# Nanobody mutations against a nucleotidyltransferase domain protein

Target, a polymerase beta nucleotidyltransferase domain-containing protein (possibly a single domain of it): MTKTKIQQIKRKVVPVLRKHGVKRASIFGSYVRGEEDQKSDIDLLVDLKDNMSLLDFIGLKQEVEEVLGKKVDLVEYQTVKPLLRKEILSDNVQIL

Starting nanobody (VHH), 112 residues: EVQLVESGGGLVQAGGSLRLSCVASGITDGLDNMAWYRQPPGNERDWVATIWWDEIVYADSVKGRFTVSRDNAKNTLYLQMNSLEPEDTATYYCWDASNGIWGQGTLVTVSS

Structure prediction before any mutation:
Amino acid sequence: MTKTKIQQIKRKVVPVLRKHGVKRASIFGSYVRGEEDQKSDIDLLVDLKDNMSLLDFIGLKQEVEEVLGKKVDLVEYQTVKPLLRKEILSDNVQIL
Amino acid sequence: EVQLVESGGGLVQAGGSLRLSCVASGITDGLDNMAWYRQPPGNERDWVATIWWDEIVYADSVKGRFTVSRDNAKNTLYLQMNSLEPEDTATYYCWDASNGIWGQGTLVTVSS
């Protein structure tokens, strides 16, 4: 992983996140650790203070995948069990 | 430009306490996603704790002994380390995940 790759992802994704009302977001997982390959999903953490509908969440995921041209594992922070939160936050880069 | 400067490291006996500071310059938006890491001598850098907005998470090895806090008015991140053990000996670094910036580190040595 390089800072340049993360910045490229950020430039493409942040406008989409803002369009859907997302206020807080981070990249985590293999892309942060530099362990990604061509088939790796991009792990994206979003924090939604107000609940987003299921249809809105699916639409967000699809649009993010379209701008990135890759599969995205889209994770909502408040639905993650506390134990898993520390693992996610141990290797995160804030984008929004 | 954003810069991070850690301080407060030193030599301490096992069971003792230290408070580390990380002063951030050039940040205007507060300390929204910050972390502490440590690198024991001859080992890889290990995660210690993260502040993510209003939530703080700790590595299991330090939970209950270390406390992270911040003072946004002073742009300073703190790590209060209690009940120190020799295994806590490391260079401690602060990390600003929003800007991708590491500090230079401060050495903590815990003697038995």

The site spanned target helix residues including Tyr77, Arg85, Lys86, Leu89 and Ser90, and strand residues including Arg24, Ser26, Asp47, Asn92 and Gln94. The nanobody's CDR2 loop reached both groups, CDR1 and CDR3 met the strand around Gln94, and the framework lay against Lys86 and Ser90. Numbering runs sequentially along each chain, without an antibody scheme.

All structures and outcomes here came from computation, and no affinity was measured. Each design was compared with the template, meaning the best design up to that point.

## CDR2 and the helix–strand surface

The first design combined W52R in CDR2 with S98T in CDR3. Trp52 had hydrogen-bonded to the target's Ser26 and rested against its Leu45, Asp47, Tyr77 and Leu89, while Ser98 had hydrogen-bonded to Gln94. Computed binding went down, and no reliable pose emerged. A charge may have suited this partly hydrophobic patch poorly, but the mutations were not separated.

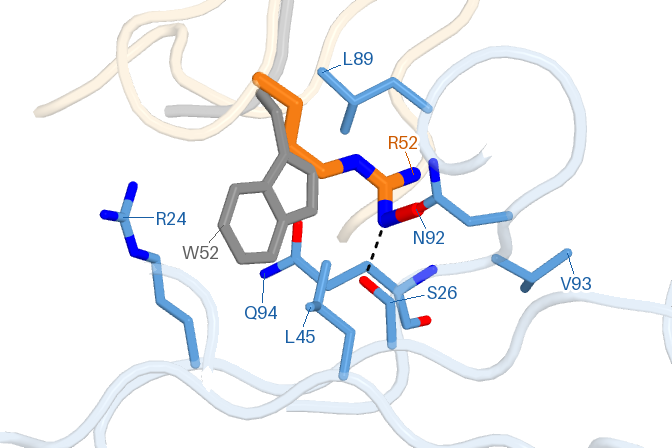
W52R near target Ser26, Leu45 and Leu89, with the old side chain in gray, the new one in orange and target residues in blue. These views use one predicted model apiece and draw its polar contacts as dashes; only those that persist from model to model count as bonds in the text.

W53Y alone replaced a CDR2 tryptophan that lay against the target's Arg24 and Gln94. The design was predicted to bind worse. Its placement was too uncertain to show whether the smaller ring had cost any packing.

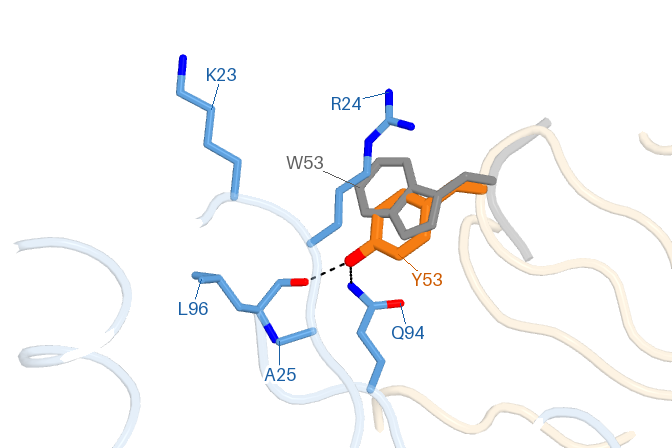
W53Y beside target Arg24, Ala25 and Gln94.

Y58F removed the hydroxyl from a CDR2 tyrosine that only grazed the target's Lys86. The ranking stayed about level, and the template was kept. Phenylalanine made the same marginal contact, suggesting that the hydroxyl contributed little.

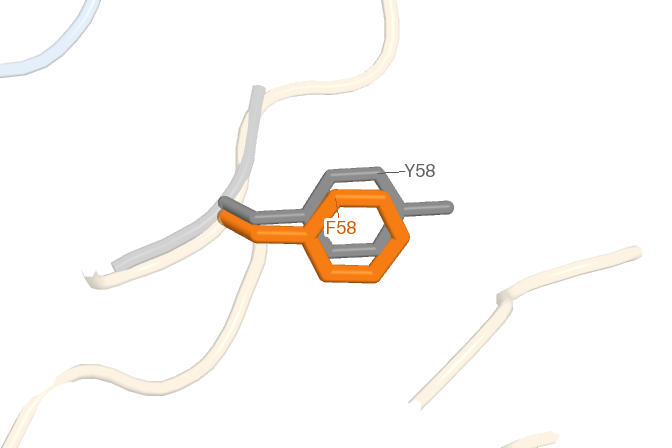
Y58F, with no target residue near enough to be drawn.

W52Y put a smaller aromatic in place of the tryptophan that spanned the target's Ser26, Leu45, Asp47, Tyr77 and Leu89. It was predicted to strengthen binding and became the template. Tyr52 kept only the contacts with Tyr77 and Leu89. The nanobody's Asn33 gained a hydrogen bond to Gln94, while its Glu55 stopped packing against Tyr77 but stayed hydrogen-bonded to it. A slimmer side chain may have let the neighboring loops settle better.

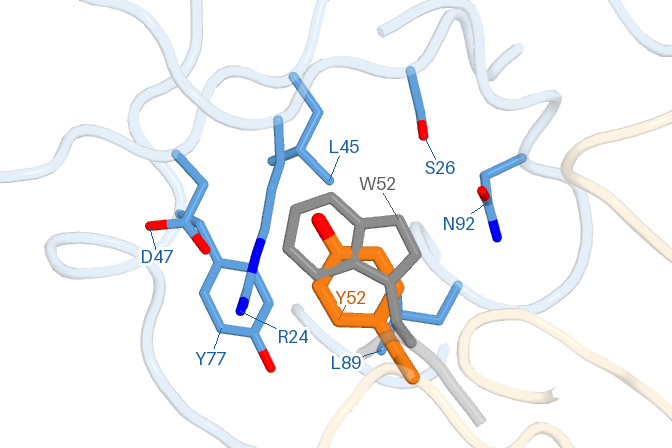
W52Y among target Ser26, Asp47, Tyr77 and Leu89.

Y52F and W53Y together altered the rings resting on the target's Tyr77 and Leu89 and on its Arg24, respectively. Computed binding fell sharply, leaving no dependable pose. Since W53Y had already ranked worse alone, the loss could not be assigned to the missing Tyr52 hydroxyl.

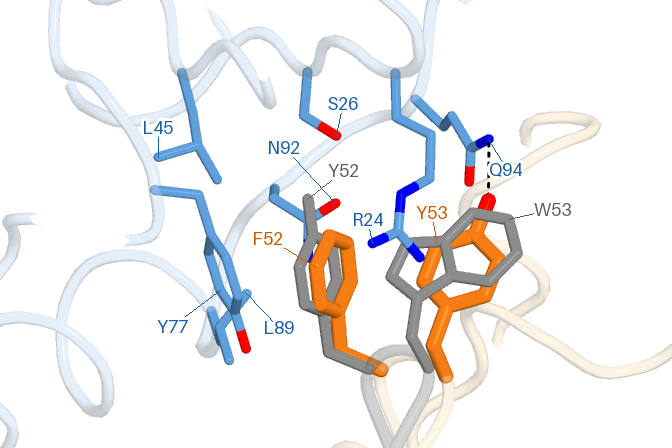
Y52F and W53Y near target Arg24, Tyr77, Leu89 and Gln94.

The next design paired E55Y with S98F. Glu55 in CDR2 had formed a hydrogen bond with the target's Tyr77 and a salt bridge with Arg85, and Ser98 now sat against Gln94. The pair ranked far worse and could not be placed with confidence. Losing the charge partner of Arg85 was a plausible cause, though the bulk of Phe98 may also have mattered.

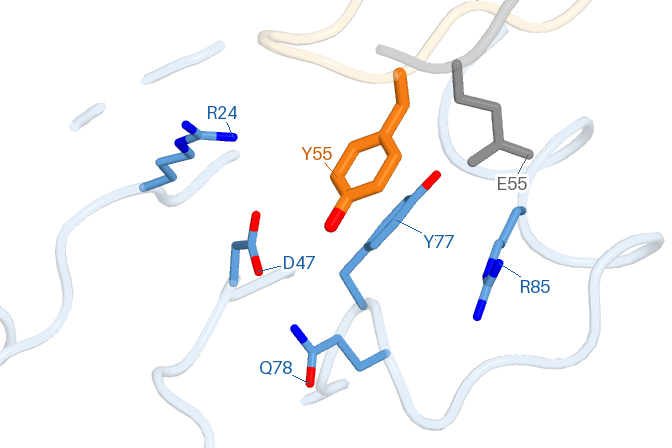
E55Y near target Tyr77 and Arg85.

## CDR3 and the terminal strand

A97S and S98V changed adjacent CDR3 residues. Ala97 had touched the target's Asn92 and shared a backbone hydrogen bond with Gln94, against which Ser98 also rested. The combination was predicted to weaken binding. Ser97 kept that bond and added one to the backbone of Asn92, and Val98 still touched Gln94, so the contacts did not explain the decline.

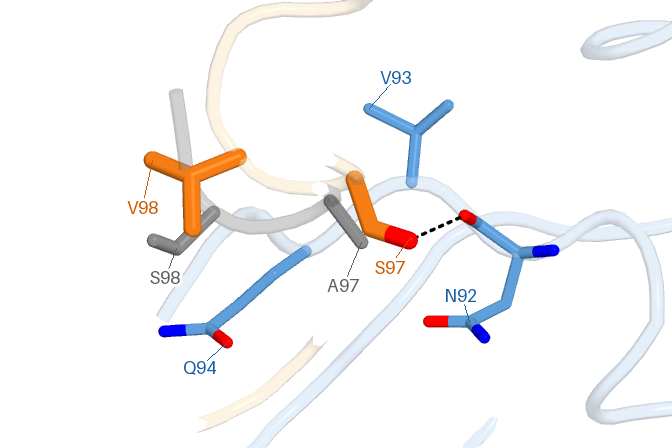
A97S and S98V along target Asn92, Val93 and Gln94.

A97P placed proline at the same alanine, beside the target's Asn92 and backbone-paired with Gln94. Predicted binding dropped steeply, with no trustworthy pose. Proline lacks an amide hydrogen and restricts the backbone, either of which could have disrupted the pairing.

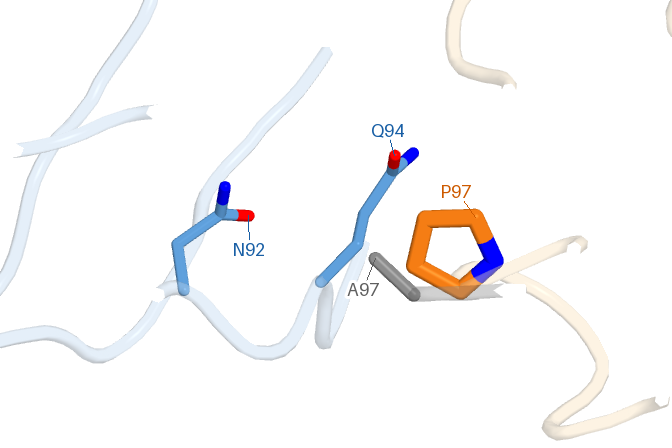
A97P next to target Asn92 and Gln94.

S98R swapped the small serine lying against the target's Gln94 for a long, positive side chain. Computed binding was essentially unchanged, and the mutation was not kept. Arg98 also rested on Gln94 and found no new partner, which suggested room for a flexible side chain but little to gain from it.

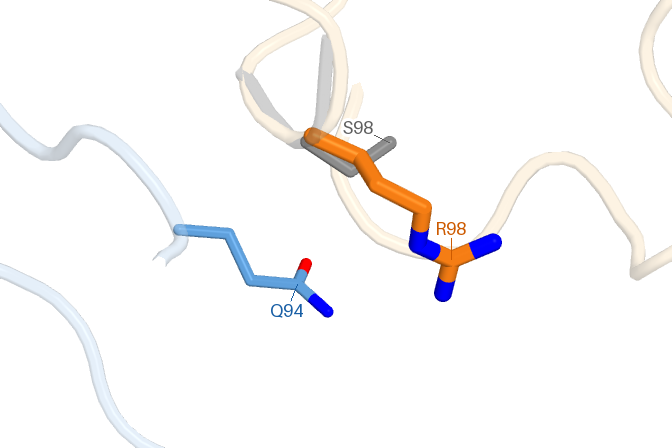
S98R beside target Gln94.

W53Y was then combined with W95L. Trp53 had leaned on the target's Arg24, whereas Trp95 in CDR3 had only brushed Asn92 and Val93. This design was predicted to bind much worse. No credible pose was available, and either tryptophan's removal could have contributed.

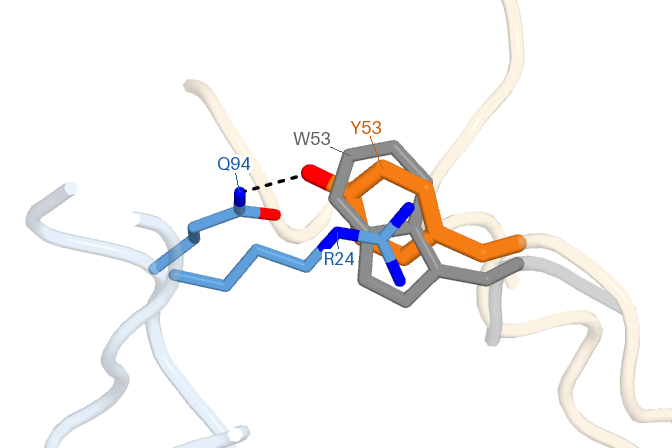
W53Y near target Arg24 and Gln94.

W95M on its own replaced that light contact with the target's Asn92 and Val93. It ranked worse than the template. Met95 made no consistent contact with the target. Given how little Trp95 had touched, its ring may have served mainly to support the shape of CDR3.

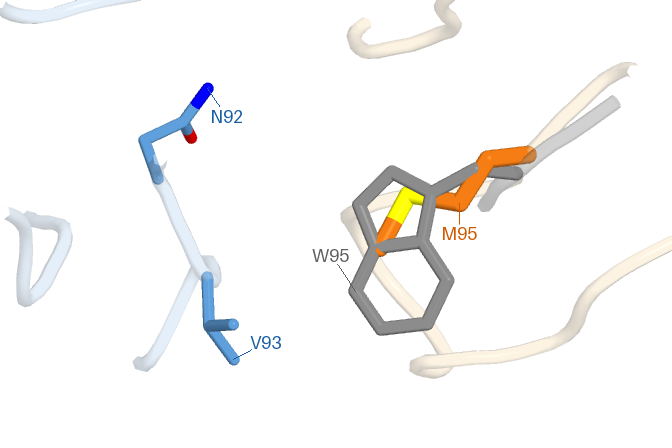
W95M near target Asn92 and Val93.

G100I added a branched hydrophobic side chain at a CDR3 glycine that had no lasting target contact. Computed binding went up, and this design became the template, carrying W52Y with it. Ile100 nestled against the target's Lys3, Ile6 and Val93, and the backbone of the nanobody's Asn99 gained a hydrogen bond to Lys3. The gain probably came from covering nonpolar surface that glycine could not reach, extending the interface to the N-terminal helix.

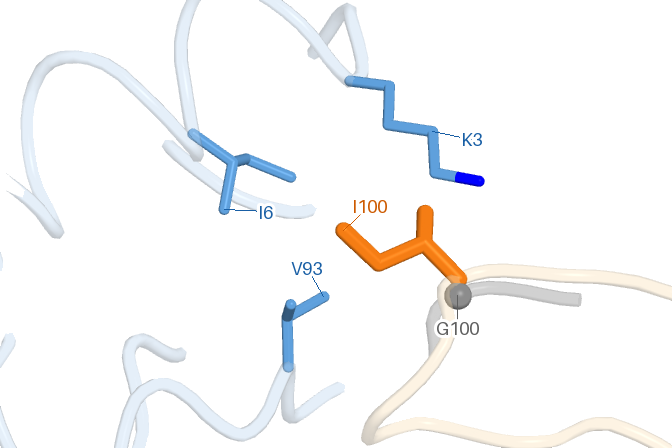
G100I with target Lys3, Ile6 and Val93.

## CDR1 and the neighboring loops

N33K and N99D introduced opposite charges. Asn33 in CDR1 had hydrogen-bonded to the target's Asn92 and Gln94, and Asn99 had reached Lys3 through its backbone. The pair was predicted to diminish binding greatly, and the pose became unreliable. Lysine probably could not reproduce the short amide's hydrogen bonds, although Asp99 could not be ruled out as a cause.

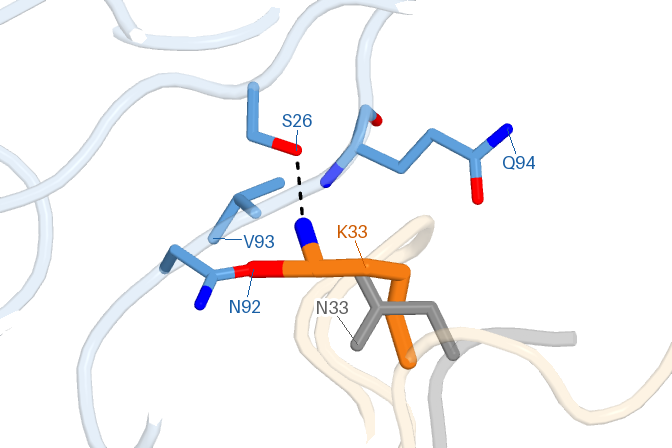
N33K near target Ser26, Asn92 and Gln94.

Y52D exchanged the CDR2 ring on the target's Tyr77 and Leu89 for a short acid. It ranked far worse and yielded no convincing pose. Aspartate would have offered little hydrophobic surface and brought a negative charge near the target's Asp47.

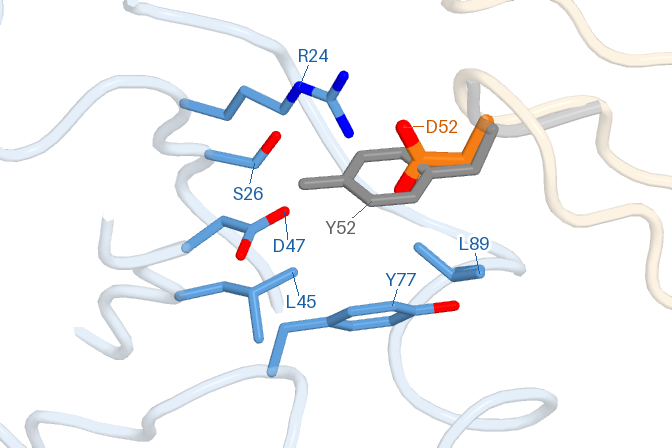
Y52D laid onto the template's pose, near target Asp47, Tyr77 and Leu89.

Y52M replaced the same ring against the target's Tyr77 and Leu89 with a flexible nonpolar chain. Predicted binding held roughly steady, so Tyr52 stayed. Met52 touched Leu89 and Asn92, and the nanobody's Trp53 gained contacts with Ala25, Leu45 and Asp47. Its Val57 lost contact with Lys86, as did Ser98 with Gln94. These shifts may have offset one another, and an aromatic ring appeared unnecessary at position 52.

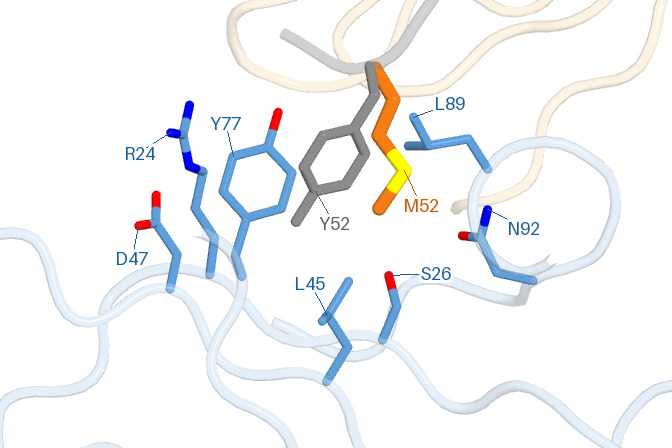
Y52M among target Tyr77, Leu89 and Asn92.

D32N was paired with W53Y. Asp32 in CDR1 had made no stable target contact, and Trp53 had rested on the target's Arg24. The pair was predicted to boost binding and became the template. Tyr53 stayed against Arg24 and hydrogen-bonded to Gln94, while Asn32 still had no steady partner. The backbone of the nanobody's Tyr58 gained a hydrogen bond to Lys86, and Ser98 lost its packing against Gln94. Every earlier design containing W53Y had ranked worse, so its effect probably depended on the surrounding sequence. D32N was never tested alone, and neither mutation could be given the credit.

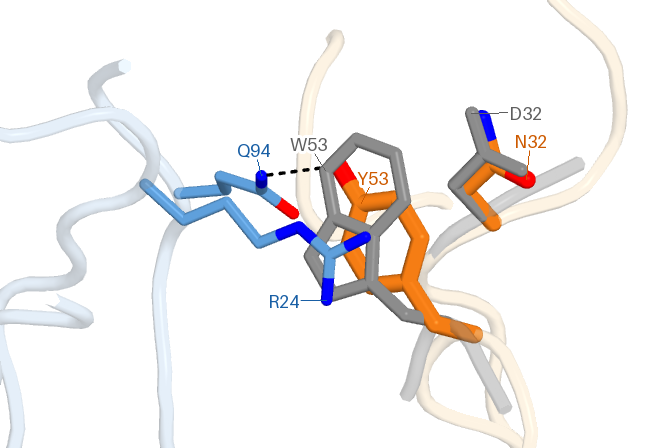
W53Y and D32N, with target Arg24 and Gln94.

## The interface as a whole

The best design carried D32N, W52Y, W53Y and G100I. It ranked far better than the starting nanobody, and its predicted interface was moderately confident.

Final sequence: EVQLVESGGGLVQAGGSLRLSCVASGITDGLNNMAWYRQPPGNERDWVATIYYDEIVYADSVKGRFTVSRDNAKNTLYLQMNSLEPEDTATYYCWDASNIIWGQGTLVTVSS

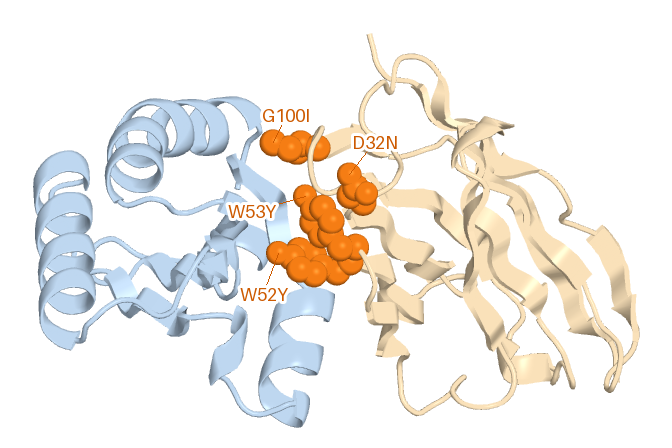
The final complex, with the target in pale blue, the nanobody in pale orange and side chains that differ from the start as orange spheres.

The predictions favored an uncharged, moderately sized side chain at nanobody position 52, tyrosine or methionine, against the target's Leu89. They also favored a hydrophobic residue at 100, where isoleucine reached Lys3, Ile6 and Val93. Position 53 held an aromatic against Arg24, but tyrosine was favored there only alongside Asn32, Tyr52 and Ile100.

The best models retained polar anchors from the nanobody: Asn33 to the target's Asn92 and Gln94, Glu55 to Tyr77 and Arg85, and the Ala97 backbone to Gln94. The untested framework contacts also persisted, with Trp47 and Asp60 at Lys86 and Tyr37 at Ser90. Phenylalanine at 58 and arginine at 98 were tolerated without gain.

The predictions argued against a charge at 52, proline at 97 and replacing Trp95. They also counseled caution in changing Asn33 or Glu55, although that evidence came only from paired mutations.